# Tuning a minibinder against a ToxN/AbiQ family toxin

The target is a type III toxin-antitoxin system toxin of the ToxN/AbiQ family, from Bacillota.

Target sequence: MTNHYFYFISDEYFQKFPDRYLMKNKESTDGQTHNRPCYCAFQDRQHPEVYWLIPFSSQVAKFRKVYKSKLARYHRCNTLVFGEVLGHEKAFLIQNMCPVTRRYVTMQYMDAASQKPVCISQKTQKQILKYSREVLEQLRHGNSSLIFPNVLSIEQQLLNEEQKKRTPFISLP

Starting minibinder: GELSEAIEDLYRRLWGLDMENEDAGEPDPTYEESYSLPLDGDRSDAGRLEPPPANGIPGADEEFDRLYAELEALLAEDRRRQ

All structures and binding outcomes here are computed predictions, not measurements.

## 1. A24Q

Against the starting design, the A24Q mutant is predicted to bind far more weakly. Binder Ala24 sits in a loop and just grazes target Gln59. Glutamine also reaches target Ser28, Thr29 and Ser58, but only brushes them. Next door, binder Asp23 gains a hydrogen bond to the target backbone but loses its salt bridge with target Lys26, and binder Asp28 ends up near the like-charged target Glu27. The longer side chain seems to disturb the loop's charge pairing.

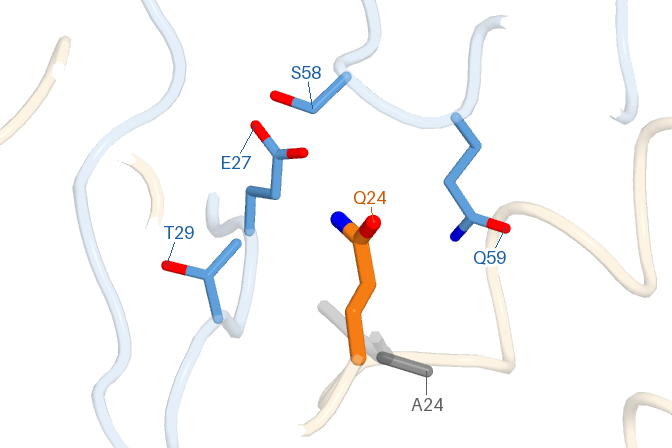
A24Q, with the old side chain in gray, the new one in orange, and target Glu27, Thr29, Ser58 and Gln59 in blue. Each close-up shows one of several predicted models, with close polar atoms joined by dashes; a bond that most other predictions lack is treated as absent in the text.

## 2. M19W, E20D and E22P

Together, M19W, E20D and E22P make predicted binding much weaker. In the binder's first helix, Met19 rests on target Met23 and Glu20 skims target Lys26. Binder Glu22, in the following loop, lies against target Met23, Arg36 and Ser57 and hydrogen bonds to the serine. The mutant cannot be placed reliably on the target. Tryptophan may be too bulky, or proline may distort the loop, but no single change can be blamed.

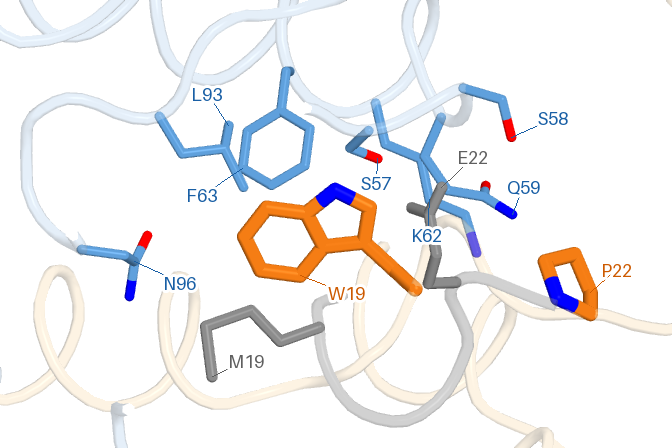
M19W and E22P laid onto the earlier design's pose, near target Ser57, Gln59, Phe63 and Asn96.

## 3. S36A

Given S36A, the mutant is expected to surpass the starting design in binding the target. Position 36 lies in the binder's strand, where serine and alanine both sit against target Phe8 and Met107. Dropping the hydroxyl plausibly suits these nonpolar neighbors. Two hydrogen bonds also appear elsewhere, from binder Asp28 to target Ser58 and from the backbone of binder Glu50 to target His34. S36A is carried forward.

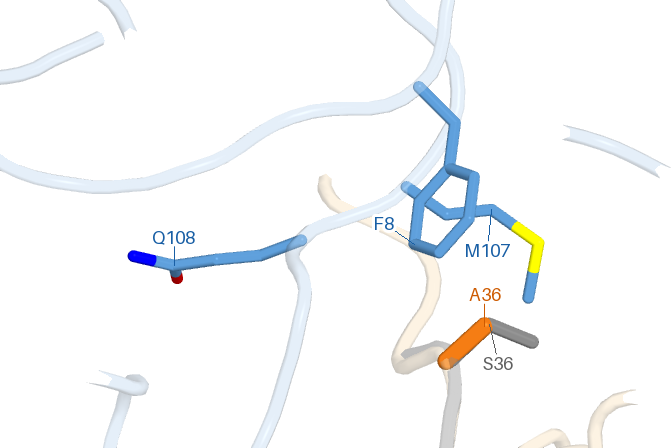
S36A beside target Phe8, Met107 and Gln108.

## 4. P38A

Compared with the best design so far, the P38A mutant has far weaker modelled binding. Binder Pro38, at the end of the strand, only lightly touches target Thr106 and Met107, and alanine keeps no lasting contact. The binder shifts, losing the backbone hydrogen bonds from its Asn21 and Glu22 to target Gln59 and the salt bridge from its Asp23 to target Lys26. Proline's rigidity may help position distant parts of the interface.

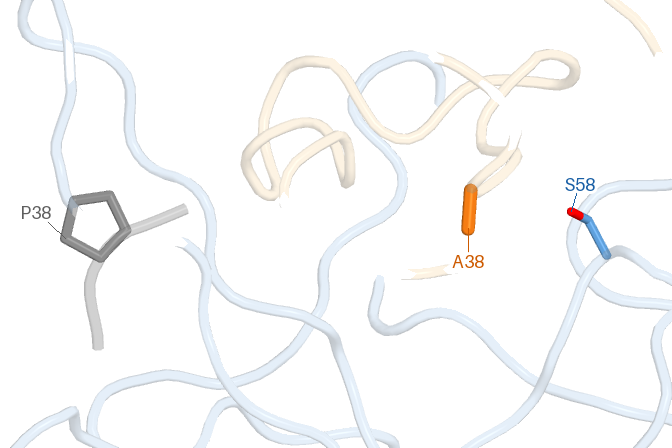
P38A, with the old binder laid onto the new pose and target Ser58 drawn.

## 5. L39A

L39A makes computed binding much weaker. Just past the strand, binder Leu39 nestles among target Tyr7, Arg102, Val105, Thr106 and Met107, and its backbone hydrogen bonds to that of Thr106. With alanine, no dependable binding pose emerges. Alanine could in principle keep the backbone bond, so the likely loss is leucine's nonpolar bulk.

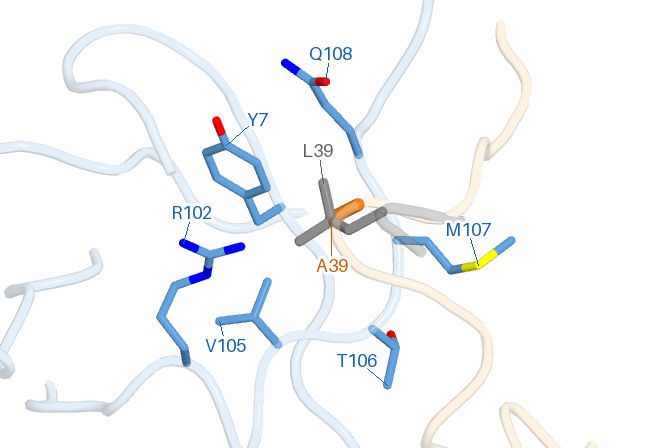
L39A among target Tyr7, Arg102, Val105, Thr106 and Met107.

## 6. L71Y

With L71Y, the mutant is expected to fall far short of the best design so far. In the binder's third helix, Leu71 hardly meets target Ser69, and tyrosine does no more. The losses appear in the first helix: binder Glu8 gives up its hydrogen bond to target Tyr74, and binder Tyr11 leaves target Ser69 while picking up target Phe148. The added ring may crowd the neighboring helix.

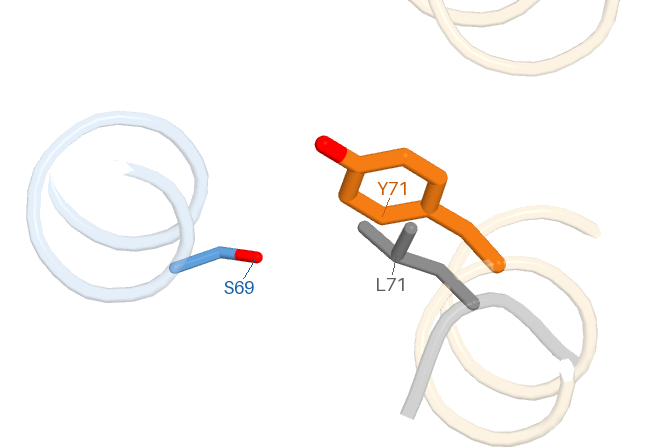
L71Y next to target Ser69.

## 7. W15F

Set against the best design so far, the W15F mutant is predicted to bind far more weakly. From the first helix, binder Trp15 fits among target Phe63, Val66, Thr79, Leu80, Leu93, Gln95, Asn96 and Phe148, and hydrogen bonds to Asn96. The phenylalanine version finds no trustworthy placement. Its ring is smaller and has no NH donor, so this largely hydrophobic site probably needs tryptophan's size, its hydrogen bond, or both.

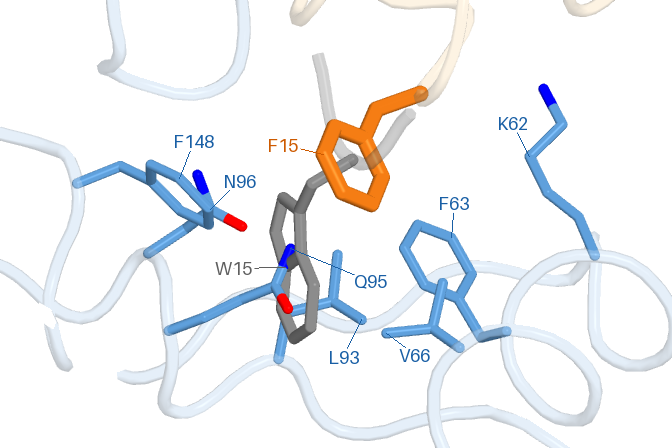
W15F among target Phe63, Val66, Leu93, Asn96 and Phe148.

## 8. Y11F, E22D and F64W

Y11F, E22D and F64W together leave predicted binding about the same. Binder Phe11 loses tyrosine's hydrogen bonds to target Ser69 but still lies against Ser69 and Lys70, and now Val66. Binder Asp22 trades hydrogen bonds with target Ser57, Ser58 and Gln59 for salt bridges with target Lys26 and Arg36. In the third helix, binder Trp64 leans on target Lys62 and Lys65, as phenylalanine does. Gains and losses may cancel, and none of these changes is kept.

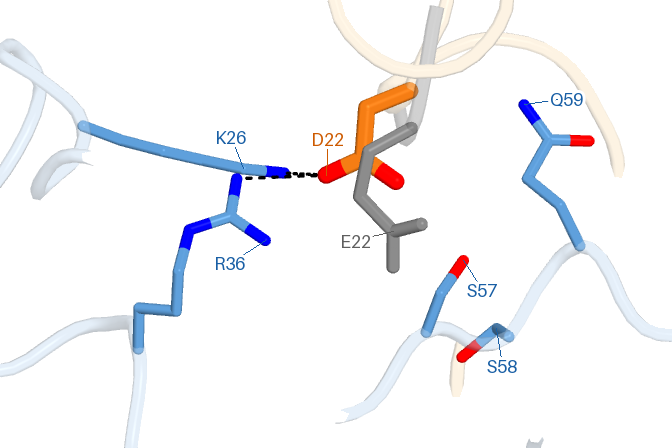
E22D with target Lys26, Arg36, Ser57, Ser58 and Gln59.

## 9. P51S

Given P51S, binding is expected to fall well below that of the best design so far. Binder Pro51, in a loop, only grazes target His34, and serine holds no steady contact. Farther away, binder Asp18 comes off target Lys62, binder Glu22 loses its backbone hydrogen bond to target Gln59, and binder Asp23 loses its salt bridge with target Lys26. This proline, too, may work mainly by holding the binder in shape.

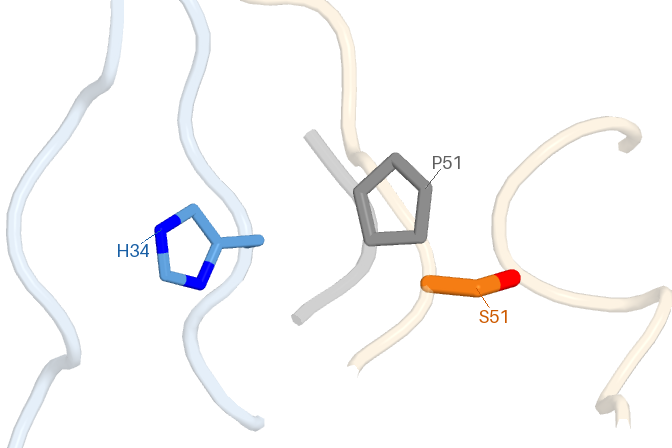
P51S near target His34.

## 10. L37N

The L37N mutant is modelled as a far weaker binder than the best design so far. In the strand, binder Leu37 pairs backbone to backbone with target Gln108 and lays its side chain on target Met110. With asparagine, the binder's position becomes uncertain. A polar amide is a poor partner for methionine, and asparagine tends to disfavor strands, so either effect could undo the pairing.

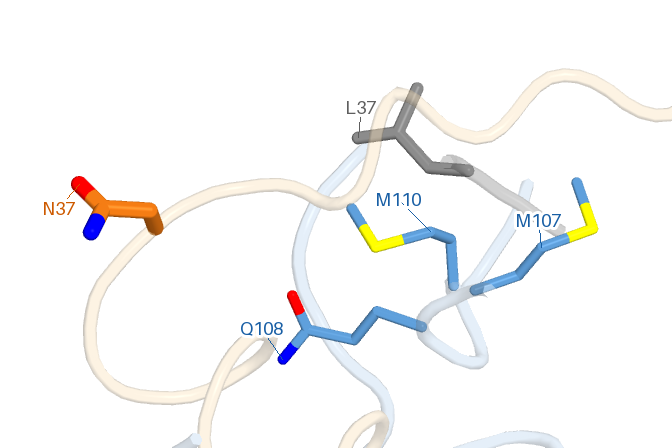
L37N laid onto the earlier design's pose, with target Met107, Gln108 and Met110.

## 11. D28W

D28W makes predicted binding weaker. From its loop, binder Asp28 forms a hydrogen bond with target Ser58 and a salt bridge with target Lys90. Tryptophan gives up both and settles on nothing in return. A small acid apparently suits this polar spot better than a large neutral ring does.

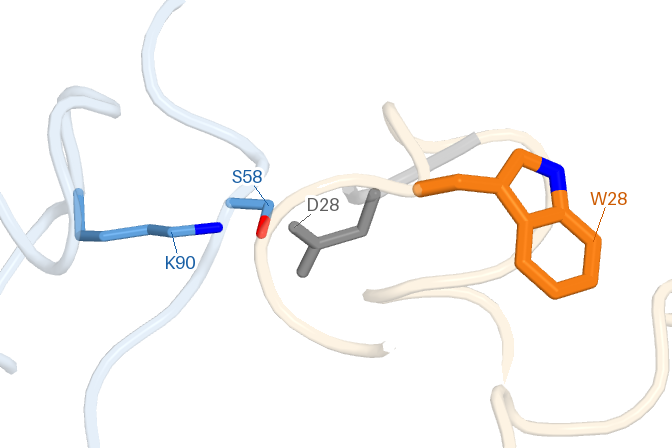
D28W with target Ser58 and Lys90.

## 12. Y11T

With Y11T, the mutant is expected to trail the best design so far by a wide margin. Binder Tyr11 lies against target Ser69 and Lys70, hydrogen bonding to the serine's side chain and backbone, whereas threonine merely brushes target Phe148. Binder Glu8, Trp15 and Asp23 also lose their polar links to target Tyr74, Asn96 and Lys26, respectively. Since phenylalanine is tolerated in mutant 8, albeit alongside other changes, the ring probably matters more than the hydroxyl.

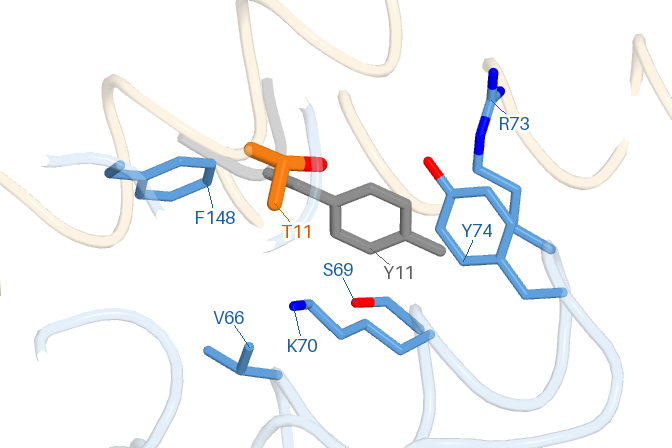
Y11T with target Val66, Ser69, Lys70, Tyr74 and Phe148.

## 13. E22K

Next to the best design so far, the E22K mutant is predicted to bind more weakly. Binder Glu22 hydrogen bonds with target Ser57, Ser58 and Gln59. Lysine instead lies along target Met23, Arg36 and Ser57, with hydrogen bonds involving target Lys26 and Phe56. It finds partners, but brings a positive charge close to target Arg36, and that repulsion is a likely cost. Binder Asp28 also loses its hydrogen bond to target Ser58.

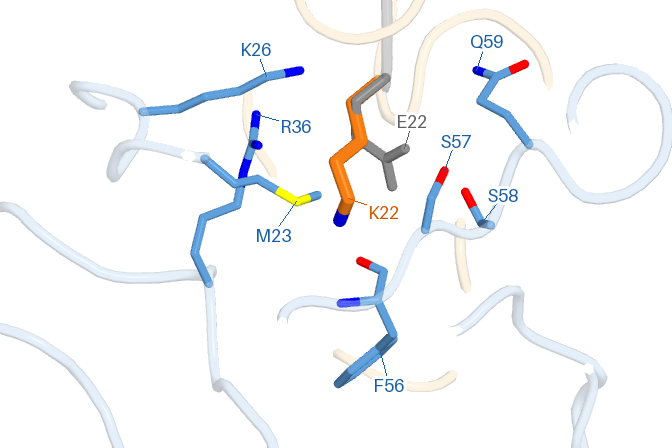
E22K with target Met23, Lys26, Arg36, Phe56 and Ser57.

## 14. Y68W

Y68W weakens computed binding. In the third helix, binder Tyr68 rests on target Lys65 and Ser69 and hydrogen bonds to the lysine's backbone. Tryptophan adds contact with target Val66 but drops that bond. Binder Asp18 gains a salt bridge with target Lys62, while binder Asp28 and Glu50 lose their hydrogen bonds to target Ser58 and His34. The new contacts seem not to repay the lost ones.

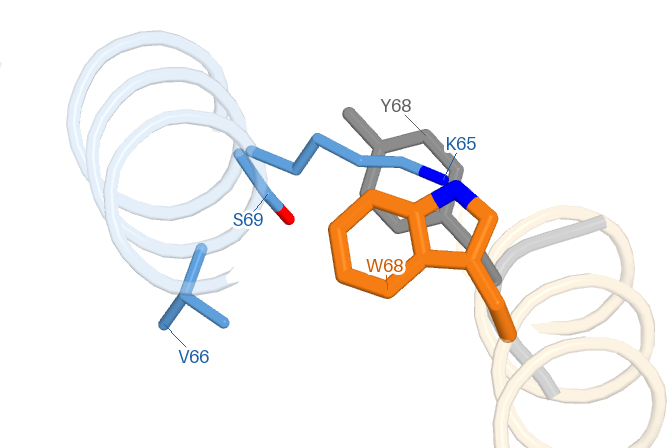
Y68W against target Lys65, Val66 and Ser69.

## 15. D18A

Given D18A, the mutant is expected to outdo the best design so far. Binder Asp18, in the first helix, sits against target Lys62 and Phe63 without forming a salt bridge. Alanine keeps both contacts and adds target Gln59, though binder Glu22 loses its backbone hydrogen bond to that glutamine. A methyl group may sit more comfortably than a carboxylate beside an aromatic ring, and alanine also favors helices. D18A is carried forward with S36A.

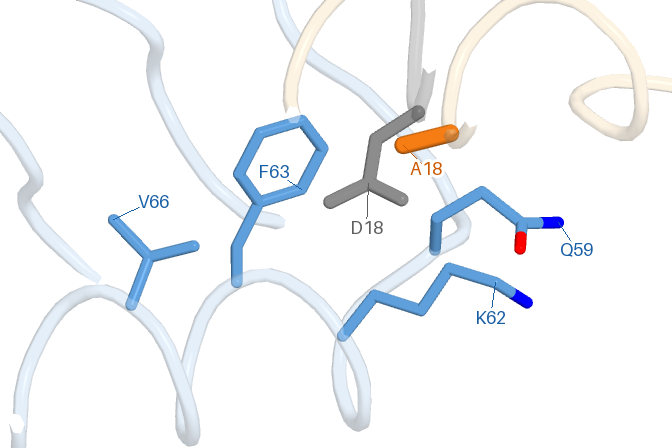
D18A with target Gln59, Lys62, Phe63 and Val66.

## 16. G16V

The G16V mutant and the best design so far are predicted to bind about equally. Binder Gly16, in the first helix, has no lasting target contact, while valine reaches target Tyr21. Hydrogen bonds around target Gln59 reshuffle, binder Trp15 comes off target Arg20, and binder Glu50 nears the like-charged target Asp30. These shifts may offset the added packing, and glycine stays.

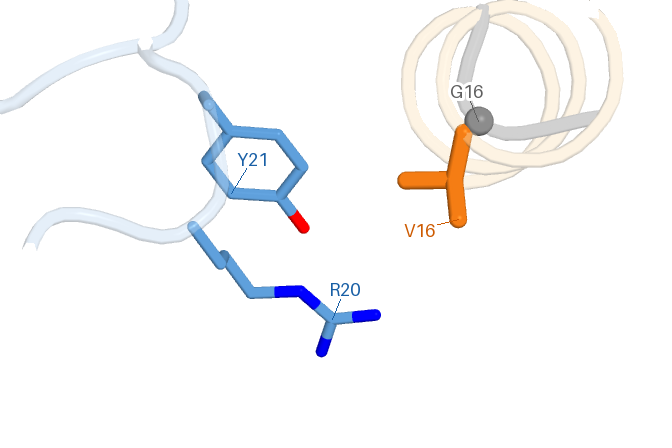
G16V beside target Arg20 and Tyr21.

## 17. G47V, E50H and D78E

Together, G47V, E50H and D78E make predicted binding stronger. In a binder loop, Val47 meets target Met107, where glycine has no steady contact. Binder His50 keeps the backbone hydrogen bond to target His34, and binder Glu78, in the third helix, keeps the salt bridge with target Arg73. Binder Glu22 gains a salt bridge with target Arg36 but loses its hydrogen bond to target Ser57. The new nonpolar contact could help, as could removing an acid that sometimes approaches target Asp30, but no change is tested alone. All three are kept.

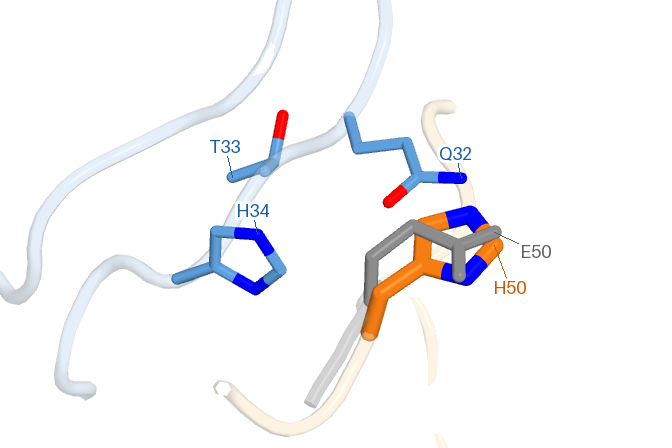
E50H with target Gln32, Thr33 and His34.

## The overall best design

Mutant 17, carrying D18A, S36A, G47V, E50H and D78E, is the overall best and is predicted to bind far better than the starting design.

Its sequence: GELSEAIEDLYRRLWGLAMENEDAGEPDPTYEESYALPLDGDRSDAVRLHPPPANGIPGADEEFDRLYAELEALLAEERRRQ

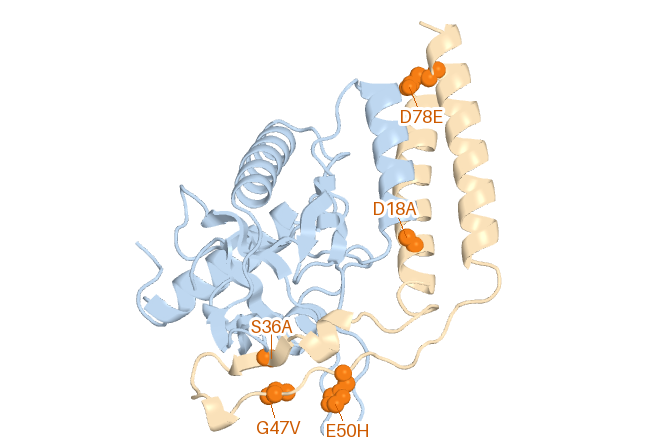
The final complex, with the target in pale blue, the binder in pale orange, and side chains that differ from the start as orange spheres.

## What this target wants from a binder

The predictions favor two anchoring regions. On the binder's first helix, they favor tryptophan at 15, reaching target Phe63, Asn96 and Phe148, and an aromatic ring at 11. Along the segment that pairs with the target's backbone, they favor leucines at binder positions 37 and 39. Beside these anchors, alanine fares better than the original polar residues at 18 and 36. Binder Val47, His50 and Glu78 are favored as a set.

Around the anchors, the predictions favor acids at binder positions 22, 23 and 28, facing target Lys26, Arg36 and Lys90, and a tyrosine at 68 that can hydrogen bond to the target backbone. They also favor keeping binder Pro38 and Pro51, although neither makes much contact.

They argue against shrinking the anchors or making them polar, against a positive charge at binder position 22, and against extra bulk at 24, 28, 68 or 71.